# A nanobody against a fish CARD protein

Our target was a CARD domain-containing protein from Percomorphaceae: MLFSVRSQFVDAVSDPVLNKMLDQLLQQDIINDEEKDSVATKTKADKARTLIDMVRKKGARASSDVIKLIRKLDVHLSEKLHLS

Our starting nanobody was: QVQLVESGGGLVQPGGSLRLSCAASGFDFEYADNYWVRQAPGKGPEWLSHMSALGGTTKYTDSVKGRFTISRDNAKNTLYLQMNSLKPDDTAVYYCVAGFGLFEFEPYWGQGTQVTVSS

Backbone model:
């Protein structure tokens, strides 16, 4: 049975952490300005879903980079998602 | 290109041990959810063990708990299954599987390695 934590992430992540994640992903060239701007006006939940979906489309390397980011930026979120 | 390649299968007597390996390329096992799955002839797949991303949790199905151990060597990008006290019922093709539970895209599967437990 495949492990899944998408809904836990959407529920638990804070808007400040999401904004930091988007800034870092832009800085690392994982997303571009258009992708970051596309989420700028979304609600927290929609922003979180959009971030996950953008990263999924970019593949396993981008997915790994986001997991590293979560661990770095929010240790409590990381623990809730079993990423510690 | 993502690739998972299992090895270490073979023929072993009941009560014996085997260690399966799964080498990954194209991504790092450390940041993925890792699984061992087996499929015996004429049966559906049985999900044996899960190691979460970063090693936060490990789980085993009851049929192998206490006998099988999942582990990972991040430097070699390799997942292992140590199988002890093997029984004829453990005869199956064993698959290495990797996914990302946060992102929910289709998991990667290896080609499988045959394990046969017979006296």
């Amino acid at each position: 049975m495949l492990f899944s934590v998408r809904s836990q992430f959407v529920d638990a992540v804070s808007d400040p952490v999401l904004n930091k994640m988007l800034d870092q992903l832009l800085q690392q060239d994982i997303i571009n300005d258009e992708e970051k701007d596309s989420v700028a006006t979304k609600t927290k939940a929609d922003k979180a879903r959009t971030l996950i979906d953008m990263v999924r489309k970019k593949g396993a390397r981008a997915s790994s980079d986001v997991i590293k980011l979560i661990r770095k930026l929010d240790v409590h979120l990381s623990e809730k998602l079993h990423l510690s | 290109q993502v690739q998972l390649v299992e090895s270490g299968g073979g023929l072993v007597q009941p009560g014996g041990s085997l260690r399966l390996s799964c080498a990954a390329s194209g991504f790092d096992f450390e940041y993925a959810d890792n699984y061992w799955v087996r499929q015996a002839p004429g049966k559906g797949p049985e999900w044996l063990s899960h190691m979460s991303a970063l090693g936060g949790t490990t789980k085993y199905t009851d049929s192998v708990k206490g006998r099988f151990t999942i582990s990972r060597d991040n430097a070699k990008n390799t997942l292992y299954l140590q199988m002890n006290s093997l029984k004829p019922d453990d005869t199956a093709v064993y698959y290495c599987v990797a996914g990302f539970g946060l992102f929910e895209f289709e998991p990667y599967w290896g080609q499988g390695t045959q394990v046969t437990v017979s006296s």

The site was a largely helical surface, where the target's Val5, Phe9, Ile52, Val55, Val66 and Ile67 offered hydrophobic contact. The target's N-terminal residues lay along one edge, and its C-terminal stretch around His82 along another. Every structure and binding effect we will see was computed, not measured. Numbering is sequential along each chain, with no antibody scheme.

## The N-terminal edge and the hydrophobic center

With the starting nanobody as the current lead, we began with histidine 50 to lysine and phenylalanine 100 to leucine. In CDR2, His50 had rested on the target's Phe3, and in CDR3, Phe100 had covered its Ala60 and Ser63. Against the target, this variant was predicted to perform worse than the current lead. Leu100 reached Ala60, Ser64 and Ile67, but Lys50 found no stable partner, and the binder's Tyr35 and Trp47 left the N-terminal edge. Losing either ring may have contributed.

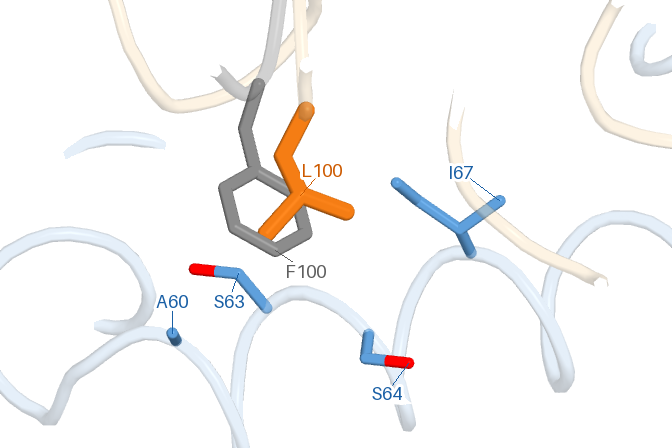
Phenylalanine 100 to leucine beside Ala60, Ser63, Ser64 and Ile67, with the old side chain gray, the new one orange and target residues blue. Throughout, dashed lines are the polar contacts of just the one model drawn; the text counts only contacts that most of the models share.

Next came tyrosine 35 to glutamine in CDR1 and proline 107 to serine in CDR3. Both original residues had touched the target's Leu2, and Tyr35 had hydrogen-bonded to the Phe3 backbone. What the pair did to predicted binding was weaken it. Gln35 only grazed the target's Met1, and Ser107 made no lasting contact. Polar replacements probably offered Leu2 less nonpolar surface.

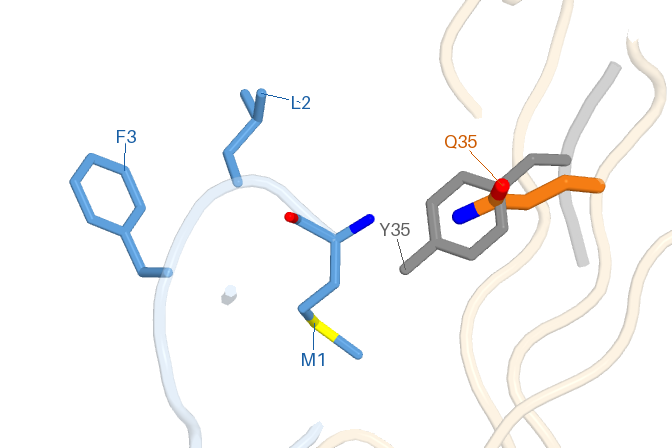
Tyrosine 35 to glutamine near the target's Met1, Leu2 and Phe3.

Another variant paired tyrosine 35 to histidine with phenylalanine 103 to tryptophan. While Tyr35 had sat at the edge, Phe103 of CDR3 had nestled among the target's Ile52, Val55, Arg56, Ser63, Val66 and Ile67, its backbone hydrogen-bonding to Arg56. The mutations greatly weakened modelled binding. No reliable pose emerged, so we had no new contacts to explain why.

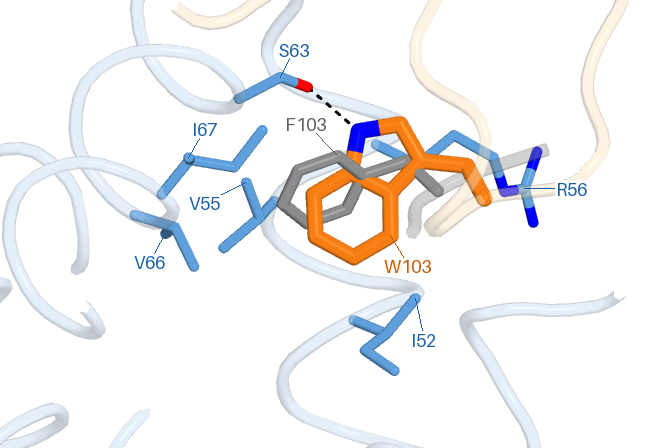
Phenylalanine 103 to tryptophan among the target's Ile52, Val55, Arg56, Ser63, Val66 and Ile67.

We then tried aspartate 33 to tyrosine with phenylalanine 103 to lysine. Asp33 of CDR1 had touched the target's Phe3, and Phe103 had filled the pocket we just saw. This variant was predicted to perform far worse than the current lead. Its placement was uncertain, but burying a charge among isoleucines and valines would plausibly be costly.

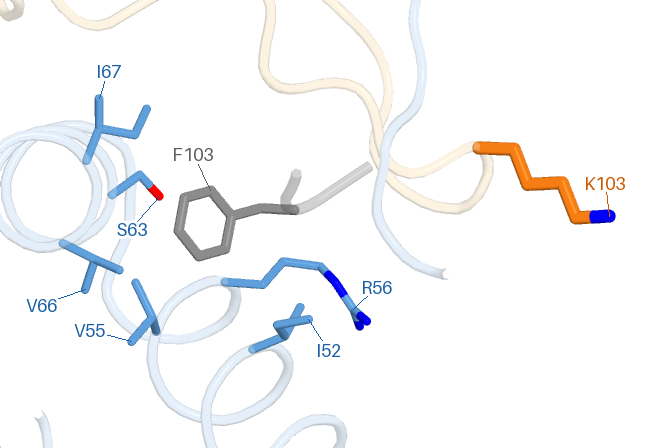
Phenylalanine 103 to lysine, laid onto the earlier pose near the target's Ile52, Val55, Val66 and Ile67.

The same positions, which had faced Phe3 and the pocket, then received aspartate 33 to serine and phenylalanine 103 to asparagine. Their computed effect on binding was to weaken it sharply. The model settled on no convincing complex. A small, polar asparagine may have left the pocket underfilled, though the serine could also have mattered.

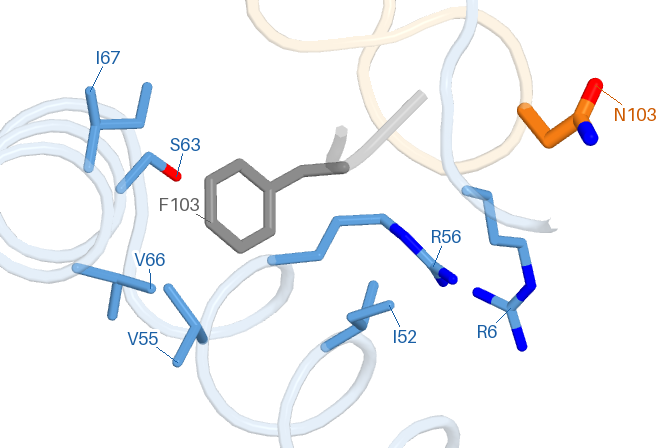
Phenylalanine 103 to asparagine, laid onto the earlier pose near the target's Ile52, Val55, Arg56 and Val66.

Tyrosine 35 to lysine and phenylalanine 100 to glutamate changed the rings that had met the target's Leu2 and Phe3, and its Ala60 and Ser63, respectively. Together they severely weakened predicted binding. No dependable pose resulted. Charged groups, which resist giving up their water, were probably poor substitutes against these uncharged residues.

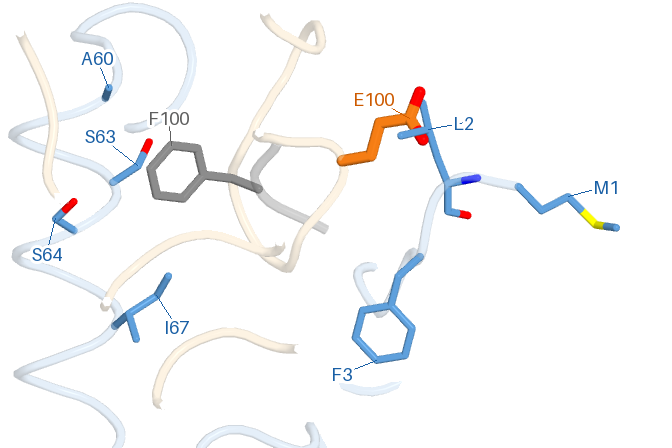
Phenylalanine 100 to glutamate, laid onto the earlier pose near the target's Ala60, Ser63, Ser64 and Ile67.

## The pocket and its rim

Phenylalanine 27 to tyrosine accompanied phenylalanine 103 to tryptophan. In CDR1, Phe27 had only brushed the target's Ala60, whereas Phe103 had occupied the pocket. In the model, this variant performed worse than the current lead. Tyr27 now lay against Ala60. Trp103 kept most pocket contacts and hydrogen-bonded to Ser63, but lost Ile67 and the backbone bond to Arg56, while the binder's Leu102 left Val5. The larger ring may have shifted the loop. Since the earlier tryptophan variant had fared worse still, the partner mutation seemed to matter too.

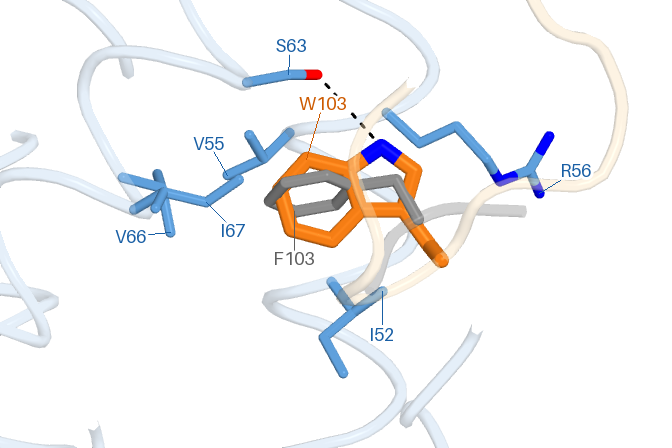
Phenylalanine 103 to tryptophan beside the target's Ile52, Val55, Arg56, Ser63, Val66 and Ile67.

Then we had aspartate 33 to tyrosine with glycine 101 to glutamine. Asp33 had touched the target's Phe3, and Gly101 of CDR3 had shared a backbone hydrogen bond with its Val5. What this did to predicted binding was leave it about as it was. Gln101 leaned on Val5 in place of that bond, and Tyr33 had no persistent contact. The binder's Tyr35 and Trp47 released the N-terminal edge, while its Gly26 and Asp28 gained hydrogen bonds to Arg61 and Ser64, perhaps in compensation. With Tyr33 tolerated here, lysine became the likelier culprit in their earlier pairing.

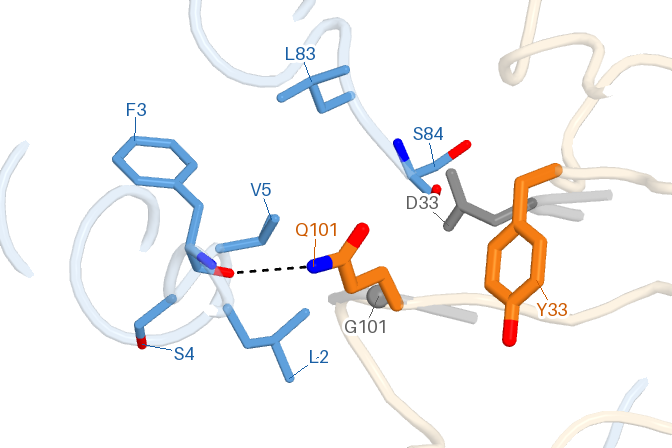
Glycine 101 to glutamine and aspartate 33 to tyrosine near the target's Leu2, Phe3, Ser4 and Val5.

Phenylalanine 103 to lysine returned alongside phenylalanine 105 to tryptophan. Phe103 had filled the pocket, and its CDR3 neighbor Phe105 had lain against the target's Arg56. These mutations drastically weakened computed binding. The pose was unresolved, but the result again fitted a pocket that resisted charge. It told us little about Trp105 alone.

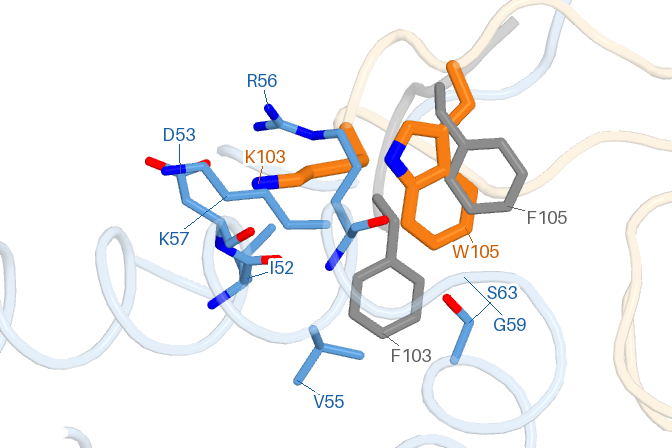
Phenylalanine 103 to lysine and phenylalanine 105 to tryptophan, laid onto the earlier pose near the target's Ile52, Val55 and Arg56.

We next combined aspartate 33 to serine with phenylalanine 100 to tyrosine, replacing residues that had touched the target's Phe3 and its Ala60 and Ser63, respectively. The variant was predicted to perform far worse than the current lead. With no trustworthy pose, contacts could not explain this. Tyrosine added only a hydroxyl, but we could not separate its effect from the serine's.

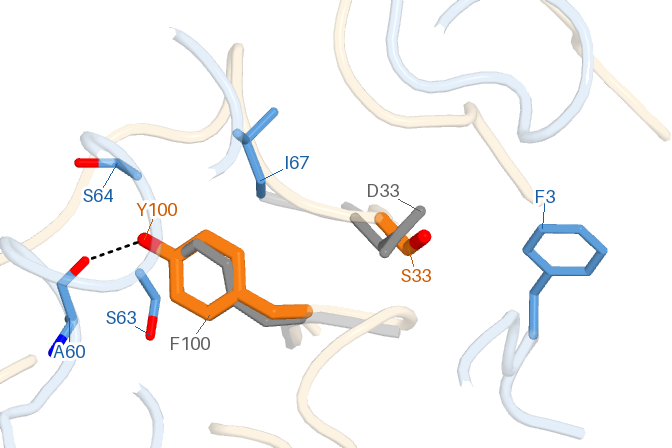
Phenylalanine 100 to tyrosine and aspartate 33 to serine near the target's Phe3, Ala60, Ser63 and Ser64.

Within CDR1, tyrosine 31 to aspartate joined aspartate 33 to serine. Tyr31 had spread across the target's Ser64, Ile67 and Lys68, and Asp33 had met Phe3. The expected effect on binding was to weaken it greatly. No clear binding mode appeared. A short carboxylate probably could not cover Ile67 as a ring did, although every variant carrying Ser33 had fared similarly.

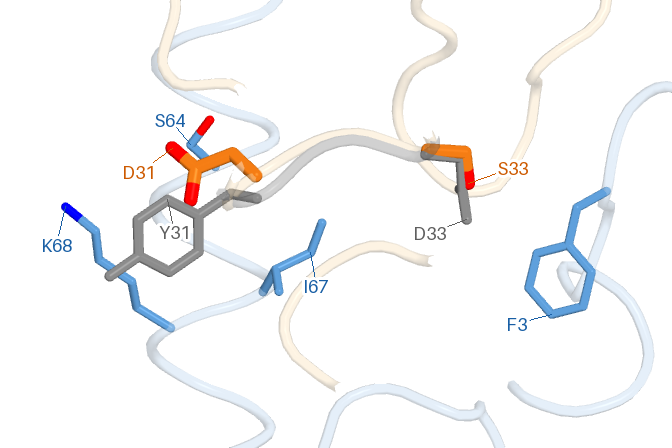
Tyrosine 31 to aspartate and aspartate 33 to serine, laid onto the earlier pose near the target's Phe3, Ser64, Ile67 and Lys68.

Tyrosine 35 to isoleucine came with leucine 102 to tyrosine. Tyr35 had held the N-terminal edge, and Leu102 of CDR3 had tucked against the target's Val5, Phe9 and Ile52. The pair strongly weakened predicted binding. The model could not place the binder with confidence. Tyrosine may have been too bulky for the leucine's recess, though Ile35 remained a suspect.

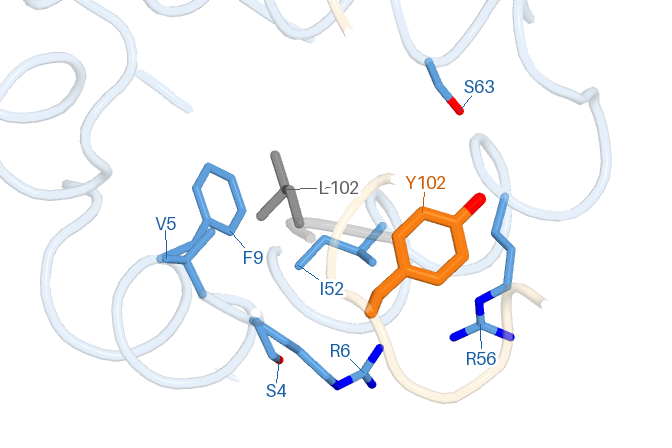
Leucine 102 to tyrosine, laid onto the earlier pose near the target's Val5, Phe9 and Ile52.

Tyrosine 35 to isoleucine was also tested with phenylalanine 100 to asparagine, removing the rings that had faced the target's Leu2 and Ala60. This variant performed far worse than the current lead in the prediction, and it yielded no reliable pose. Every change at position 35 had now accompanied a decline, even though its target contacts could be lost at little apparent cost. Perhaps Tyr35 also supported the nanobody's own loops.

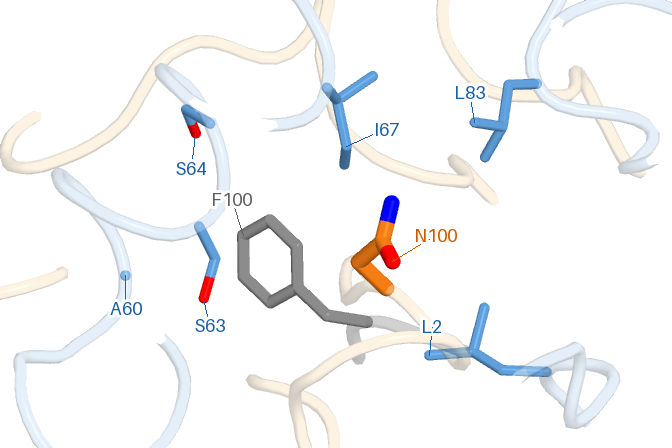
Phenylalanine 100 to asparagine beside the target's Ala60, Ser63, Ser64 and Ile67.

## The C-terminal edge and neighboring loops

In CDR2, we examined leucine 54 to phenylalanine and threonine 57 to aspartate. Leu54 had touched the target's Ile67, Arg71 and Leu83, and Thr57 had rested on His82. What these mutations did to predicted binding was strengthen it greatly, and this variant became the current lead. Phe54 kept the leucine's partners and added Ser84. Asp57 hydrogen-bonded to His82, while the binder's Ser52 lost its bond to that residue's backbone. The broader ring may have filled this edge better, and the carboxylate may have suited the histidine, but neither was tested alone.

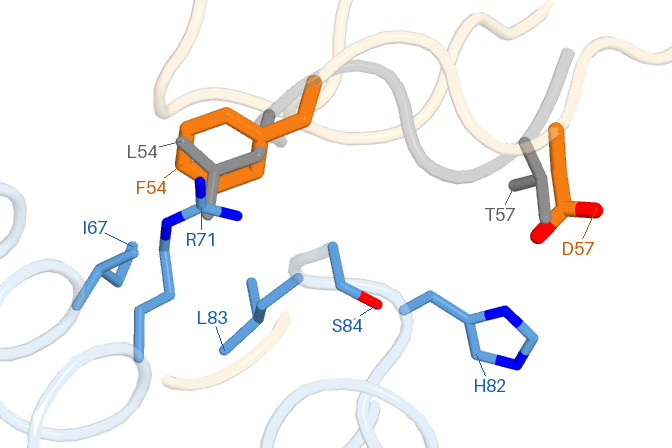
Leucine 54 to phenylalanine and threonine 57 to aspartate beside the target's Ile67, Arg71, His82, Leu83 and Ser84.

On that new background came phenylalanine 100 to isoleucine and tyrosine 108 to glutamate, both in CDR3. Phe100 had covered the target's Ala60, Ser63 and Ile67, and Tyr108 had also touched Ala60. The mutations sharply weakened modelled binding, leaving no credible pose. Isoleucine was still hydrophobic, so this patch may have needed the flat rings themselves.

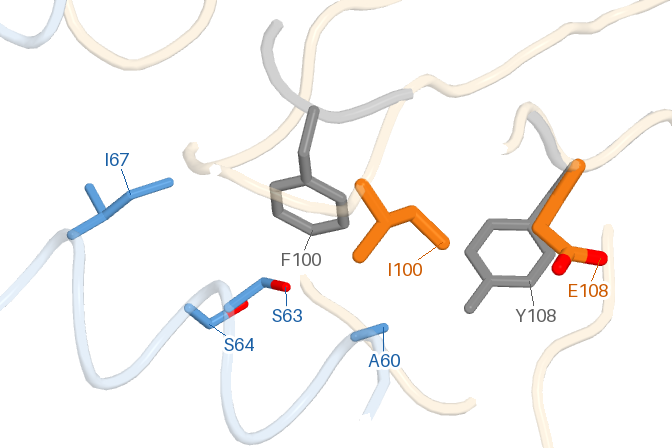
Phenylalanine 100 to isoleucine and tyrosine 108 to glutamate, laid onto the earlier pose near the target's Ala60, Ser63, Ser64 and Ile67.

Also on the Phe54 and Asp57 background, we tried phenylalanine 29 to leucine and glycine 101 to glutamate. Phe29 of CDR1 had made no consistent target contact, and Gly101 had hydrogen-bonded to the Val5 backbone. Against the target, this variant was predicted to perform better than the current lead, and replaced it. Glu101 lay against Val5, while Leu29 remained without a steady partner. The binder's Asp28 and Glu30 gained backbone hydrogen bonds with Ser64 and Arg71, although Asp28 approached the like-charged Asp65. Its Asp33 and Tyr35 left the N-terminal edge. CDR1 may have settled more favorably, but similar shifts at Asp28 had appeared in variants that fared no better, so the contacts explained this only partly.

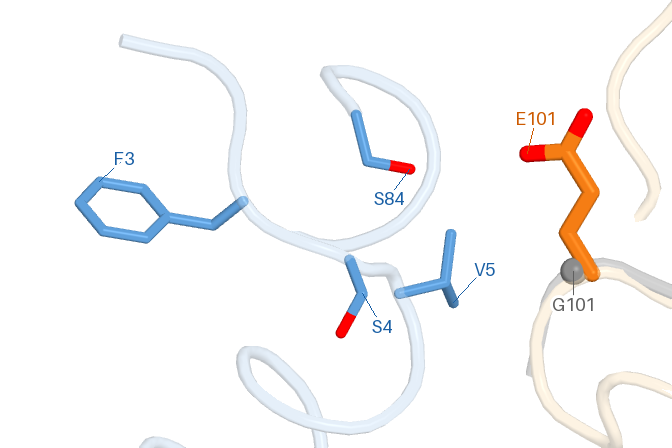
Glycine 101 to glutamate near the target's Phe3, Ser4, Val5 and Ser84.

## The whole interface

That variant was the best overall. It carried Leu29, Phe54, Asp57 and Glu101, had a confidently modelled interface, and was predicted to bind far better than the starting nanobody.

Its sequence was: QVQLVESGGGLVQPGGSLRLSCAASGFDLEYADNYWVRQAPGKGPEWLSHMSAFGGDTKYTDSVKGRFTISRDNAKNTLYLQMNSLKPDDTAVYYCVAGFELFEFEPYWGQGTQVTVSS

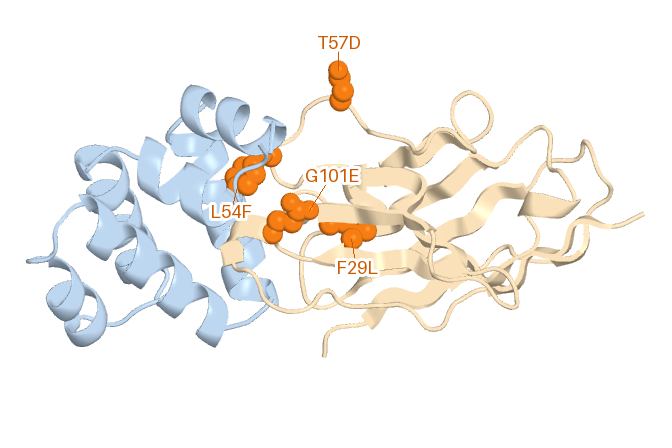
The final complex, with the target pale blue, the binder pale orange and side chains differing from the start as orange spheres.

So what did this target want? The predictions favored a hydrophobic CDR3 center, with Phe103 in the pocket around the target's Ile52, Val55, Val66 and Ile67, and Leu102 against Val5 and Phe9. Around it they favored aromatic cover: the binder's Phe100 and Tyr108 at Ala60, Phe105 at Arg56, and Tyr31 across Ser64, Ile67, Lys68 and Arg71.

The largest predicted gain came from Phe54 together with Asp57. In the final complex, Phe54 met the target's Ile67, Ile70, Arg71, Ser78, Leu81 and His82, while Asp57 no longer showed a contact. Polar interactions suited the rim, including a salt bridge from the binder's Asp28 to Arg61, and position 101 accepted a long polar side chain beside Val5. Contacts with the target's Leu2 and Phe3 appeared dispensable.

Because mutations always came in pairs, the cautions remained inferences. The predictions favored avoiding charged, polar or larger residues at binder position 103, a bulky ring at 102, serine at 33, and replacement of Tyr31, Tyr35 or Phe100.